The binder covered a patch of β-strands and adjoining loops on a DUF5655 domain-containing protein from Bacteroidota, a surface mixing aromatic, aliphatic, polar and basic side chains. All structures were computed, and every effect on binding described here comes from a calculated interface score, not from experiment.

Target sequence (possibly a single domain of the protein): MWTCSYCNTDFVKDNQKHSCNERTMVDHFKGKSATTITLYKHFIAELKKIGEFQIHPTKTFIMFSAGKNFAWVHRLGKDYVDITFYFDEAHEDNLCFYKIARVPGSTQHNHYFRMMANEDVNEEVKKFMKMAMDRVVQ

Starting binder, a 118-residue nanobody: QVQLVESGGGLVQAGGSLRLSCAASGSDFEDLMIGWYRQAPGKQRDFLAVITFDGDTYYADSVKGRFTISRDNAKNTAYLQMNSLKVEDTAVYYCAAALGNDADFAYWGQGTQVTVSS

In silico complex, binder last:
Amino acid sequence: MWTCSYCNTDFVKDNQKHSCNERTMVDHFKGKSATTITLYKHFIAELKKIGEFQIHPTKTFIMFSAGKNFAWVHRLGKDYVDITFYFDEAHEDNLCFYKIARVPGSTQHNHYFRMMANEDVNEEVKKFMKMAMDRVVQ
Amino acid sequence: QVQLVESGGGLVQAGGSLRLSCAASGSDFEDLMIGWYRQAPGKQRDFLAVITFDGDTYYADSVKGRFTISRDNAKNTAYLQMNSLKVEDTAVYYCAAALGNDADFAYWGQGTQVTVSS
């Protein structure tokens, strides 16, 4: 079994030819520091420990889904990564989120986490990563 | 840089319908959340409807059932279908956009006037 490093989809054959957004992912990483890419890869590694998901980049974002979207990379910055989680309520008493924004007319609250070091994915953040994924997993 | 242009406004009789369009340029439309707002003279700007970049729709209670937001990513355009119009719907209508589903809309159109006569 082989897992594509761009879309995180499993295939029977190693390096199996498939349609995924490889070029869009390459474009996201263009010009980014080794530190930023390492942070992204660490976040993915921690997500993989929690459960199975798919990676789908758009031109601006890198989306994470398990049937439905549960989080995304909002920004690959200069030596940081901003990740946004979807929840149906605001978790305002948590220092790991620098911003929480409600989508107008809805209960959906987007929670913004800035990762500046691998250690920023701590037990509190891992709890919210699991909560976000559990919210959409059937 | 996103530029938004509204169209489709005008004069309509109460009970009638209009479809507003919001054409976007200068960005990846598929990554935009699009909202519609209106402002009557002397009043605050009111939220009407939003369509997220991944396709969910939400409405203000005042327009639920009468207004429908939609998008056509191939045409870089969002729409507001307004049915059963009332005199109190008279306002300047604005489309707004944000990258992602961030409620802090960074981009706004110039507005289009809708006037509902009795």

Residues are numbered sequentially along each chain, not by an antibody scheme. All swaps were made in the binder, and each round was compared with the baseline, the best design up to that point.

## Round 1

D28→T + L99→D replaced a CDR1 aspartate salt-bridged to target K59 and a CDR3 leucine resting on target T60. Predicted affinity was essentially unchanged, and the baseline stood. T28 still lay against K59 without the charge pairing, while D99 only grazed target F61. Neither original contact appeared essential.

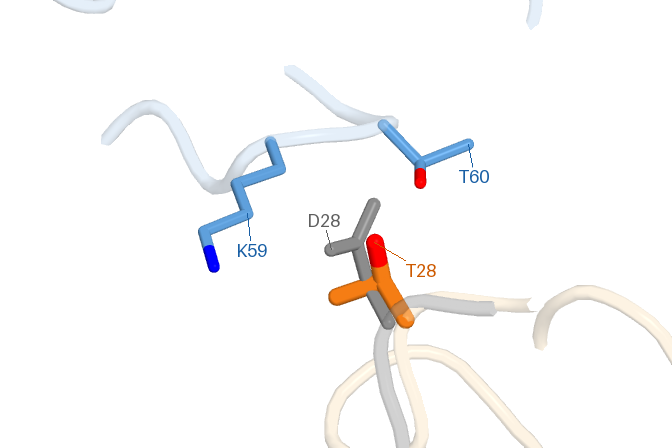
D28→T beside target K59 and T60, with the old side chain gray, the new one orange and target residues blue. The close-ups each come from a single predicted structure, whose polar contacts are dashed; the text follows the consensus of the predictions, so the two can differ.

## Round 2

A103→V enlarged a CDR3 residue that touched target P104. Predicted affinity increased, and the variant became the baseline. The valine lay along target A101, R102 and V103, and binder F53 gained contact with target W72, although hydrogen bonds to target Y86 and N110 were lost. The branched side chain probably covered nonpolar surface that alanine could not reach.

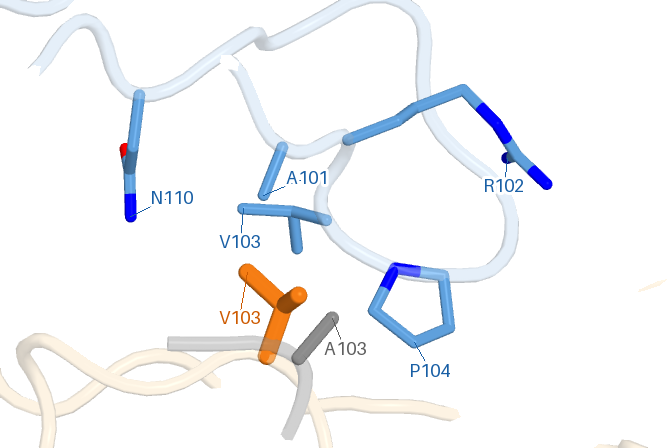
A103→V with target A101, R102, V103, P104 and N110.

## Round 3

F53→I altered the CDR2 residue lying against target M63 and W72. The score hardly moved, and the swap was not kept. I53 retained M63 but lost W72, suggesting that a smaller hydrophobic group could do much of the ring's work.

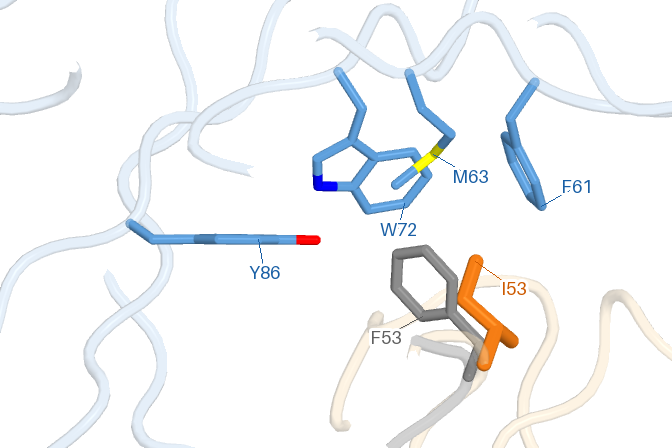
F53→I among target F61, M63, W72 and Y86.

## Round 4

E30→P + D56→G + Y58→L spanned CDR1 and CDR2. E30 had skimmed target T58 and K59, and D56 had formed a salt bridge with target K68. Y58 had covered target V103, G105, S106 and Q108, hydrogen-bonding to the last.

The variant was far inferior by the score and could not be placed reliably on the target. Lost polar contacts or altered loop flexibility from proline and glycine could each have contributed.

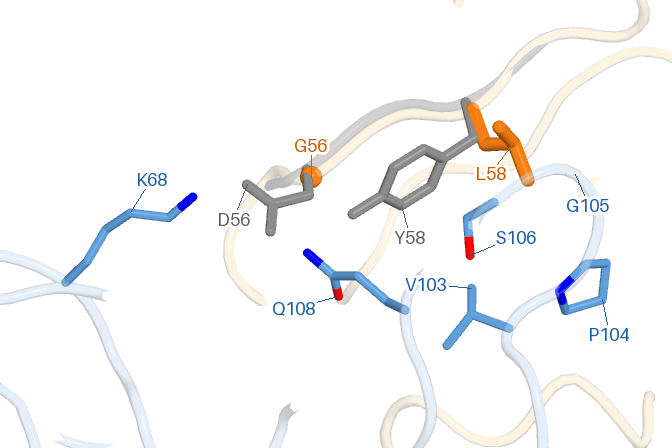
Y58→L and D56→G near target K68, V103, S106 and Q108, with the variant laid onto the earlier design's pose.

## Round 5

Y58→L + D102→E replaced the same tyrosine along with a CDR3 aspartate that only brushed target Y112. Predicted affinity decreased sharply, and the binding mode was uncertain. L58 was shared with round 4, casting suspicion on the loss of the aromatic ring and its hydroxyl, though this swap was never tested alone.

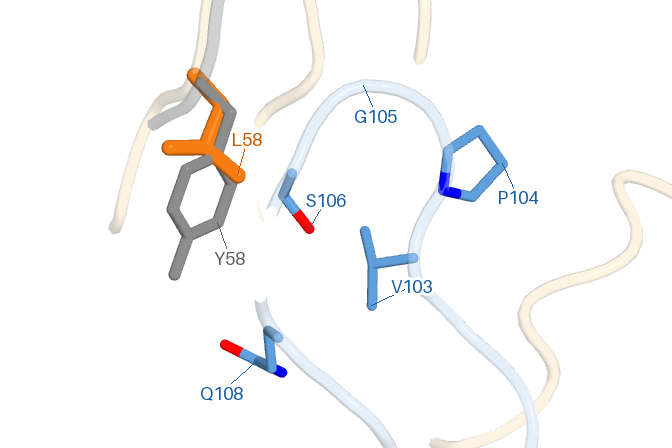
Y58→L beside target V103, P104, G105, S106 and Q108.

## Round 6

M33→Y + Y58→W changed a CDR1 methionine with marginal contact to target V103 and P104, and the tyrosine covering the target's V103–Q108 loop. The pair was predicted to improve binding and was carried forward.

Y33 rested on target V103 and hydrogen-bonded to target Q108 and N110. W58 lay over target G105 and S106 and hydrogen-bonded to target T107. Both side chains combine a flat face with a polar group, which plausibly suited this partly polar loop, but their contributions were not separated.

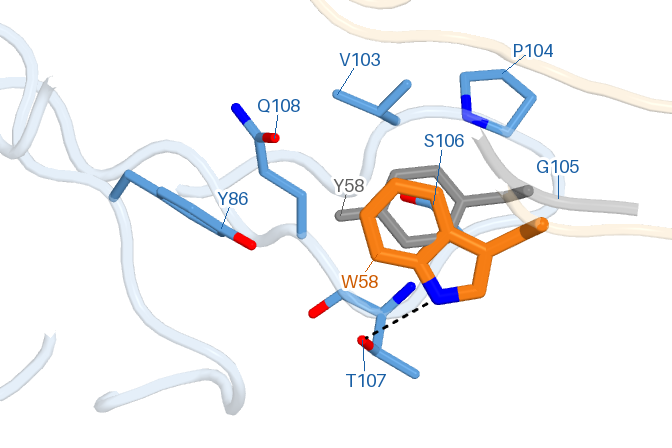
Y58→W against the target loop from V103 to Q108, with target Y86 also drawn.

## Round 7

Y33→M + W58→Y + N101→G reversed the preceding swaps and removed a CDR3 side chain that touched target F61 and H74. A large predicted loss followed, and the baseline was retained.

M33 made only faint contact, Y58 bonded to target Q108 instead of T107, and G101 offered just a backbone hydrogen bond to target Y112. The result was consistent with round 6, although removing the asparagine may have added to the cost.

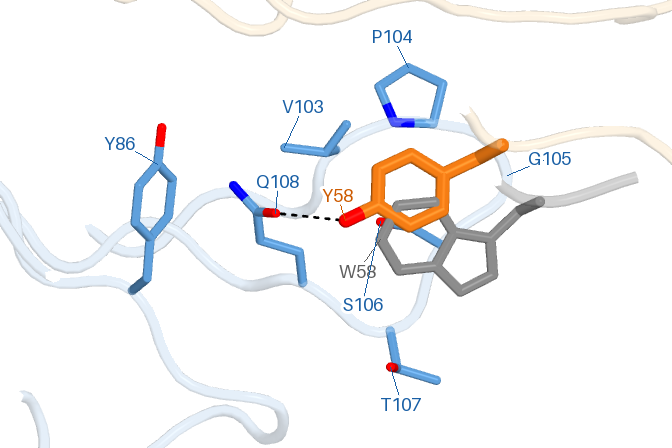
W58→Y with target Y86 and the loop from V103 to Q108.

## Round 8

D31→F + F53→I replaced a CDR1 aspartate that hydrogen-bonded to target T58 and T60 and touched F61, together with the ring on target M63 and W72. The combination was predicted to impair binding severely and was dropped.

F31 contacted target T58, F61 and M63 without hydrogen bonds, and I53 touched only W72. Since F53→I had been neutral earlier, the likelier cause was putting a bulky nonpolar ring where the threonines had had a polar partner.

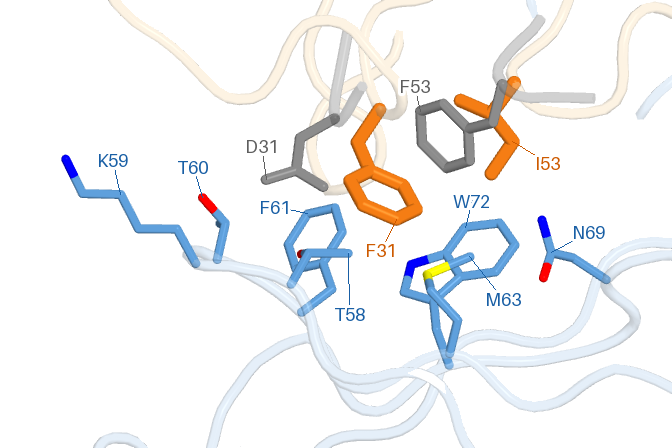
D31→F and F53→I near target T58, T60, F61, M63 and W72.

## Round 9

V50→I + D54→Q + L99→D altered CDR2 and CDR3. V50 had lain at the edge of target V103–S106, D54 had hydrogen-bonded to target N69, and L99 no longer had a consistent partner. The variant was superior by the score and became the baseline with all its swaps.

Q54 reached target K68, N69 and Y86 and hydrogen-bonded to target Q108, whereas I50 remained peripheral and D99 had no regular contact. The longer, neutral amide was therefore the likeliest contributor, though it was not isolated. The predicted gain came despite binder D31 losing its hydrogen bonds to target T60.

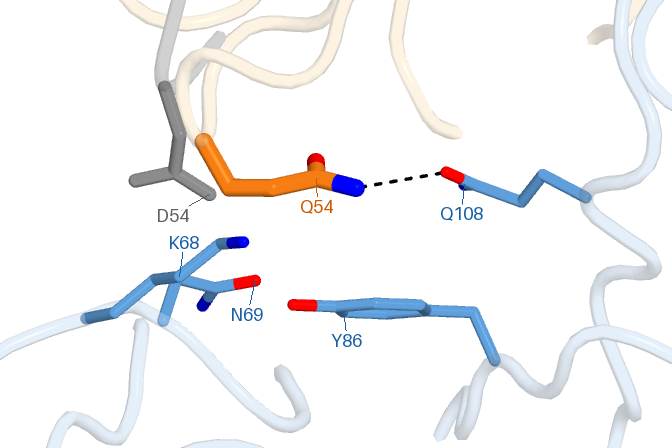
D54→Q among target K68, N69, Y86 and Q108.

## Round 10

F53→D + G100→F removed the ring on target M63 and W72 and added one in CDR3, where glycine had skimmed target F61, W72, N110 and Y112. Predicted affinity decreased steeply, and neither swap was kept.

F100 settled against target F61, M63 and W72, while D53 scarcely reached target N69. Binder Y33 lost its bond to target N110. A charge beside this hydrophobic patch was probably unfavorable, and replacing glycine may also have strained CDR3.

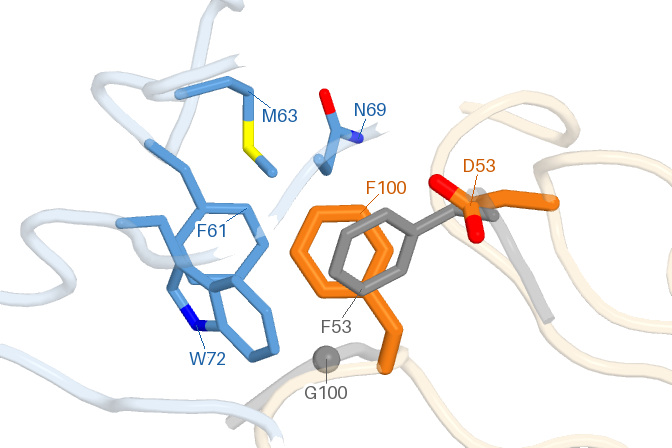
G100→F and F53→D around target F61, M63, N69 and W72.

## Round 11

Q54→E + V103→M changed the glutamine spanning target K68, N69, Y86 and Q108, and the binder valine lying along target A101–P104. By the score, this design was far inferior to the baseline.

E54 kept the Q108 hydrogen bond but traded target K68 for W72, and M103 lost target R102. These modest shifts did not readily explain so large a drop, although a charge against aromatic rings or a more flexible methionine might have been costly.

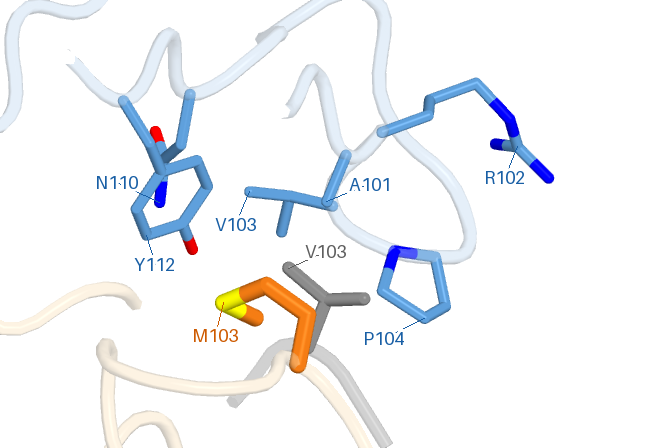
V103→M with target A101–P104, N110 and Y112.

## Round 12

D28→Y + D31→F + D56→S replaced aspartates that had engaged, respectively, the target's K59 backbone, T58 and F61, and the K68 charge. The result was a heavy predicted loss, leaving the baseline in place.

Y28 touched target K59 and F31 touched target T60 and F61, but neither hydrogen-bonded, and S56 had no lasting partner. Binder E30 also lost its bond to target H56. Nonpolar contact apparently could not replace these polar interactions.

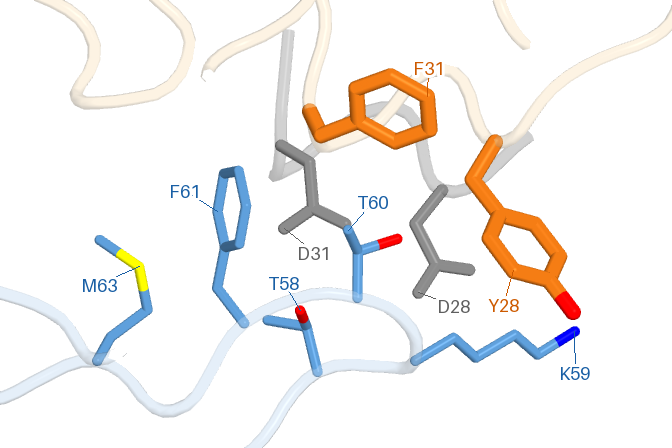
D31→F and D28→Y beside target T58–F61 and M63.

## Round 13

D28→Y + D31→G + D56→A replaced the same aspartates, the partners of target K59, T58 and K68. The set was predicted to impair binding greatly and gave no dependable model of the complex. With glycine at binder position 31, bulk there could not be blamed, which pointed to the lost carboxylates or the shared Y28.

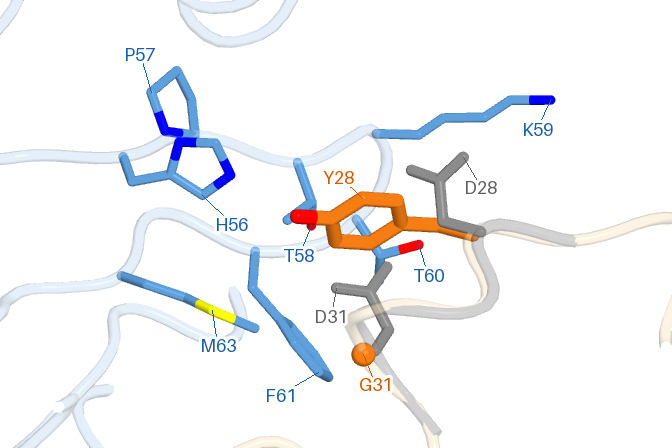
D28→Y and D31→G near target H56–F61 and M63, with the variant laid onto the earlier design's pose.

## Round 14

I50→M + F53→L + Q54→R changed CDR2 at its peripheral isoleucine, its contact with target M63 and W72, and its link to target K68, N69, Y86 and Q108. Predicted affinity decreased drastically, and the binder's placement was unresolved. Repulsion between R54 and target K68 was one possibility, but no swap could be singled out.

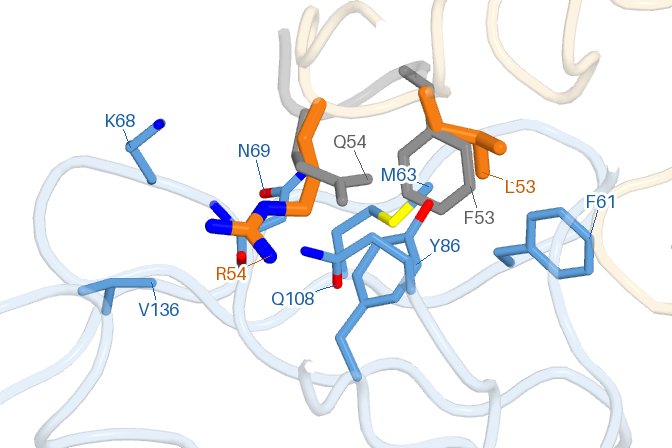
Q54→R and F53→L near target M63, K68, N69, Y86 and Q108.

## Round 15

F53→I was tested alone on the updated baseline, where the ring still met target M63 and W72. The designs were about equal by the score, so phenylalanine stayed. I53 reached both residues, although binder V103 lost contact with target A101 and R102. Position 53 thus seemed not to require an aromatic ring.

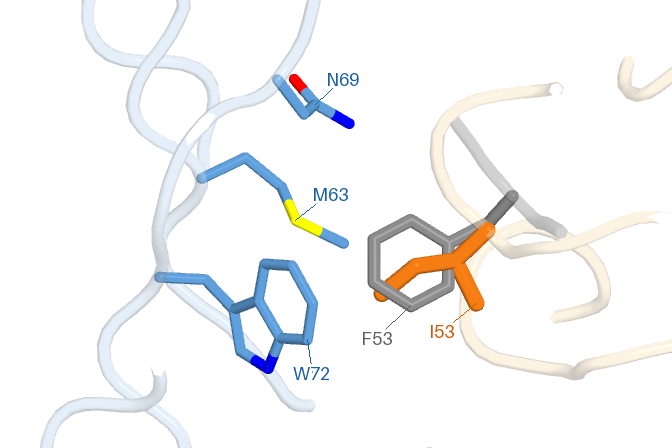
F53→I with target M63, N69 and W72.

## Round 16

Y33→R + F53→Y + V103→T altered the binder's contacts with target V103, Q108 and N110, with M63 and W72, and with A101–P104, respectively. The predicted loss was large, and no trustworthy binding geometry emerged. Each swap added charge or polarity against partly nonpolar surface, a plausible but unproven explanation.

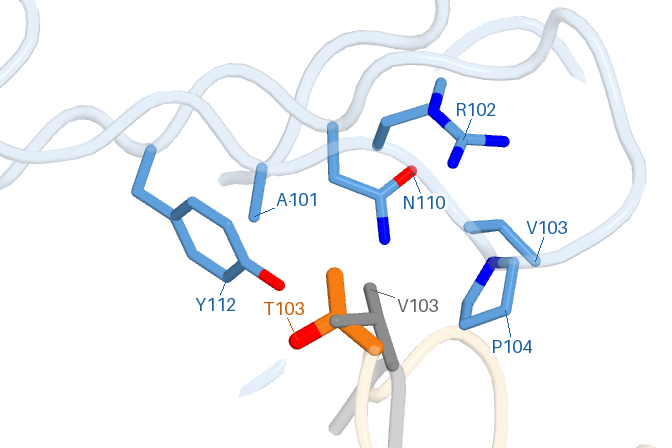
V103→T beside target A101–P104, N110 and Y112.

## Round 17

W58→H shrank the ring that lay on target S106 and Q108 and hydrogen-bonded to target T107. This single swap was predicted to impair binding markedly and was rejected.

H58 still touched S106 and Q108 but hydrogen-bonded to Q108 instead, and several CDR1 contacts shifted. The broad indole surface, its reach to T107, or both probably mattered.

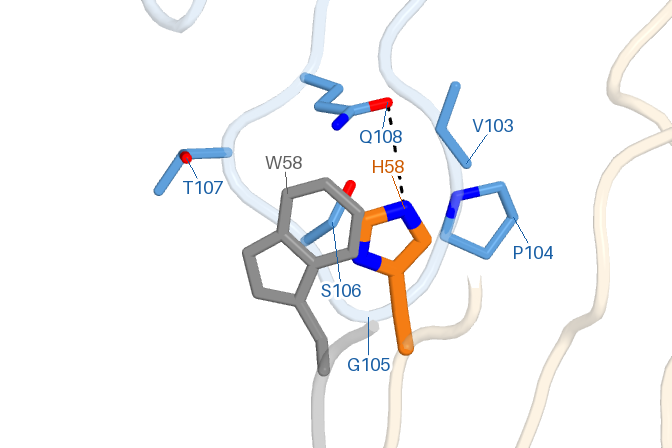
W58→H against the target loop from V103 to Q108.

## Round 18

E30→Y + Y33→L replaced a glutamate that hydrogen-bonded to target H56 and touched T58, and the tyrosine engaging target V103, Q108 and N110. The variant scored as far inferior and was discarded. Y30 stayed on target T58 and L33 on target V103, but neither hydrogen-bonded, suggesting that these sites needed polar pairing as well as coverage.

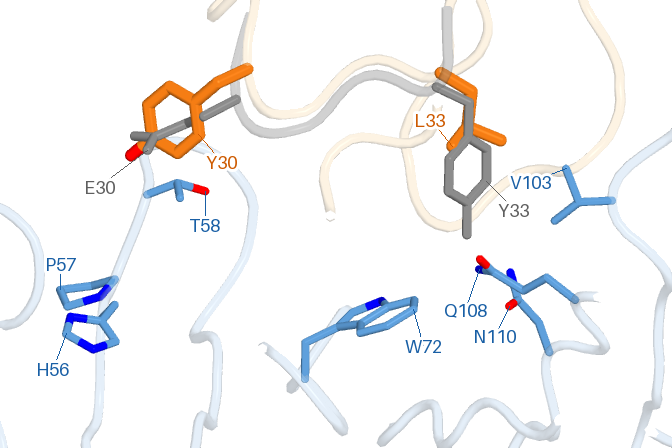
Y33→L and E30→Y with target H56, T58, V103, Q108 and N110.

## What the predictions favored

The best design was the baseline set in round 9, carrying M33→Y + V50→I + D54→Q + Y58→W + L99→D + A103→V. It was far superior to the start by the score, and its interface was modelled with confidence.

Final sequence: QVQLVESGGGLVQAGGSLRLSCAASGSDFEDLYIGWYRQAPGKQRDFLAIITFQGDTWYADSVKGRFTISRDNAKNTAYLQMNSLKVEDTAVYYCAAADGNDVDFAYWGQGTQVTVSS

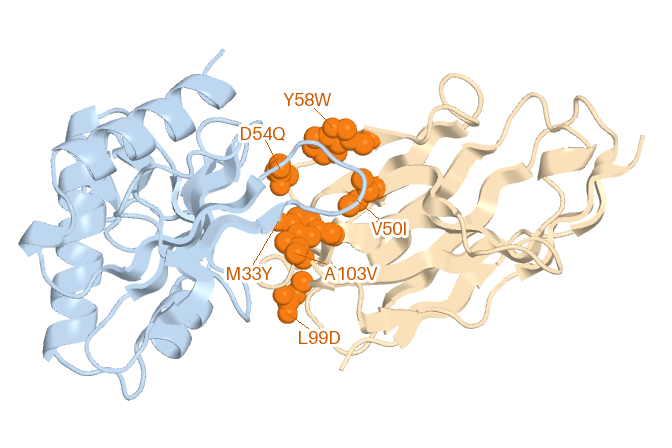
The final complex, with the target pale blue, the binder pale orange and side chains that differ from the start shown as orange spheres.

Around the target's A101–N110 segment, the predictions favored a compact hydrophobic valine at binder position 103 and large, hydrogen-bonding aromatics at 33 and 58. Single swaps supported valine over alanine at 103 and tryptophan over histidine at 58. The case for tyrosine at 33 rested on combined swaps.

Target M63 and W72 suited a hydrophobic side chain at binder position 53, whether phenylalanine or isoleucine. Nearby, neutral glutamine was favored at 54, spanning target N69, Y86 and Q108, and binder N101 supplied contact with target F61 and H74. The best design also kept acidic binder residues D28, E30, D31 and D56 facing target K59, H56, T58 and K68, respectively, although D28 appeared replaceable by threonine. Binder positions 50 and 99 contributed little direct contact.

The predictions argued most directly against histidine at binder position 58. Combined swaps also cautioned against leucine there, removing the acidic residues together, replacing D31 with a nonpolar residue, giving up the hydrogen bonds of Y33, and introducing charge at 33, 53 or 54.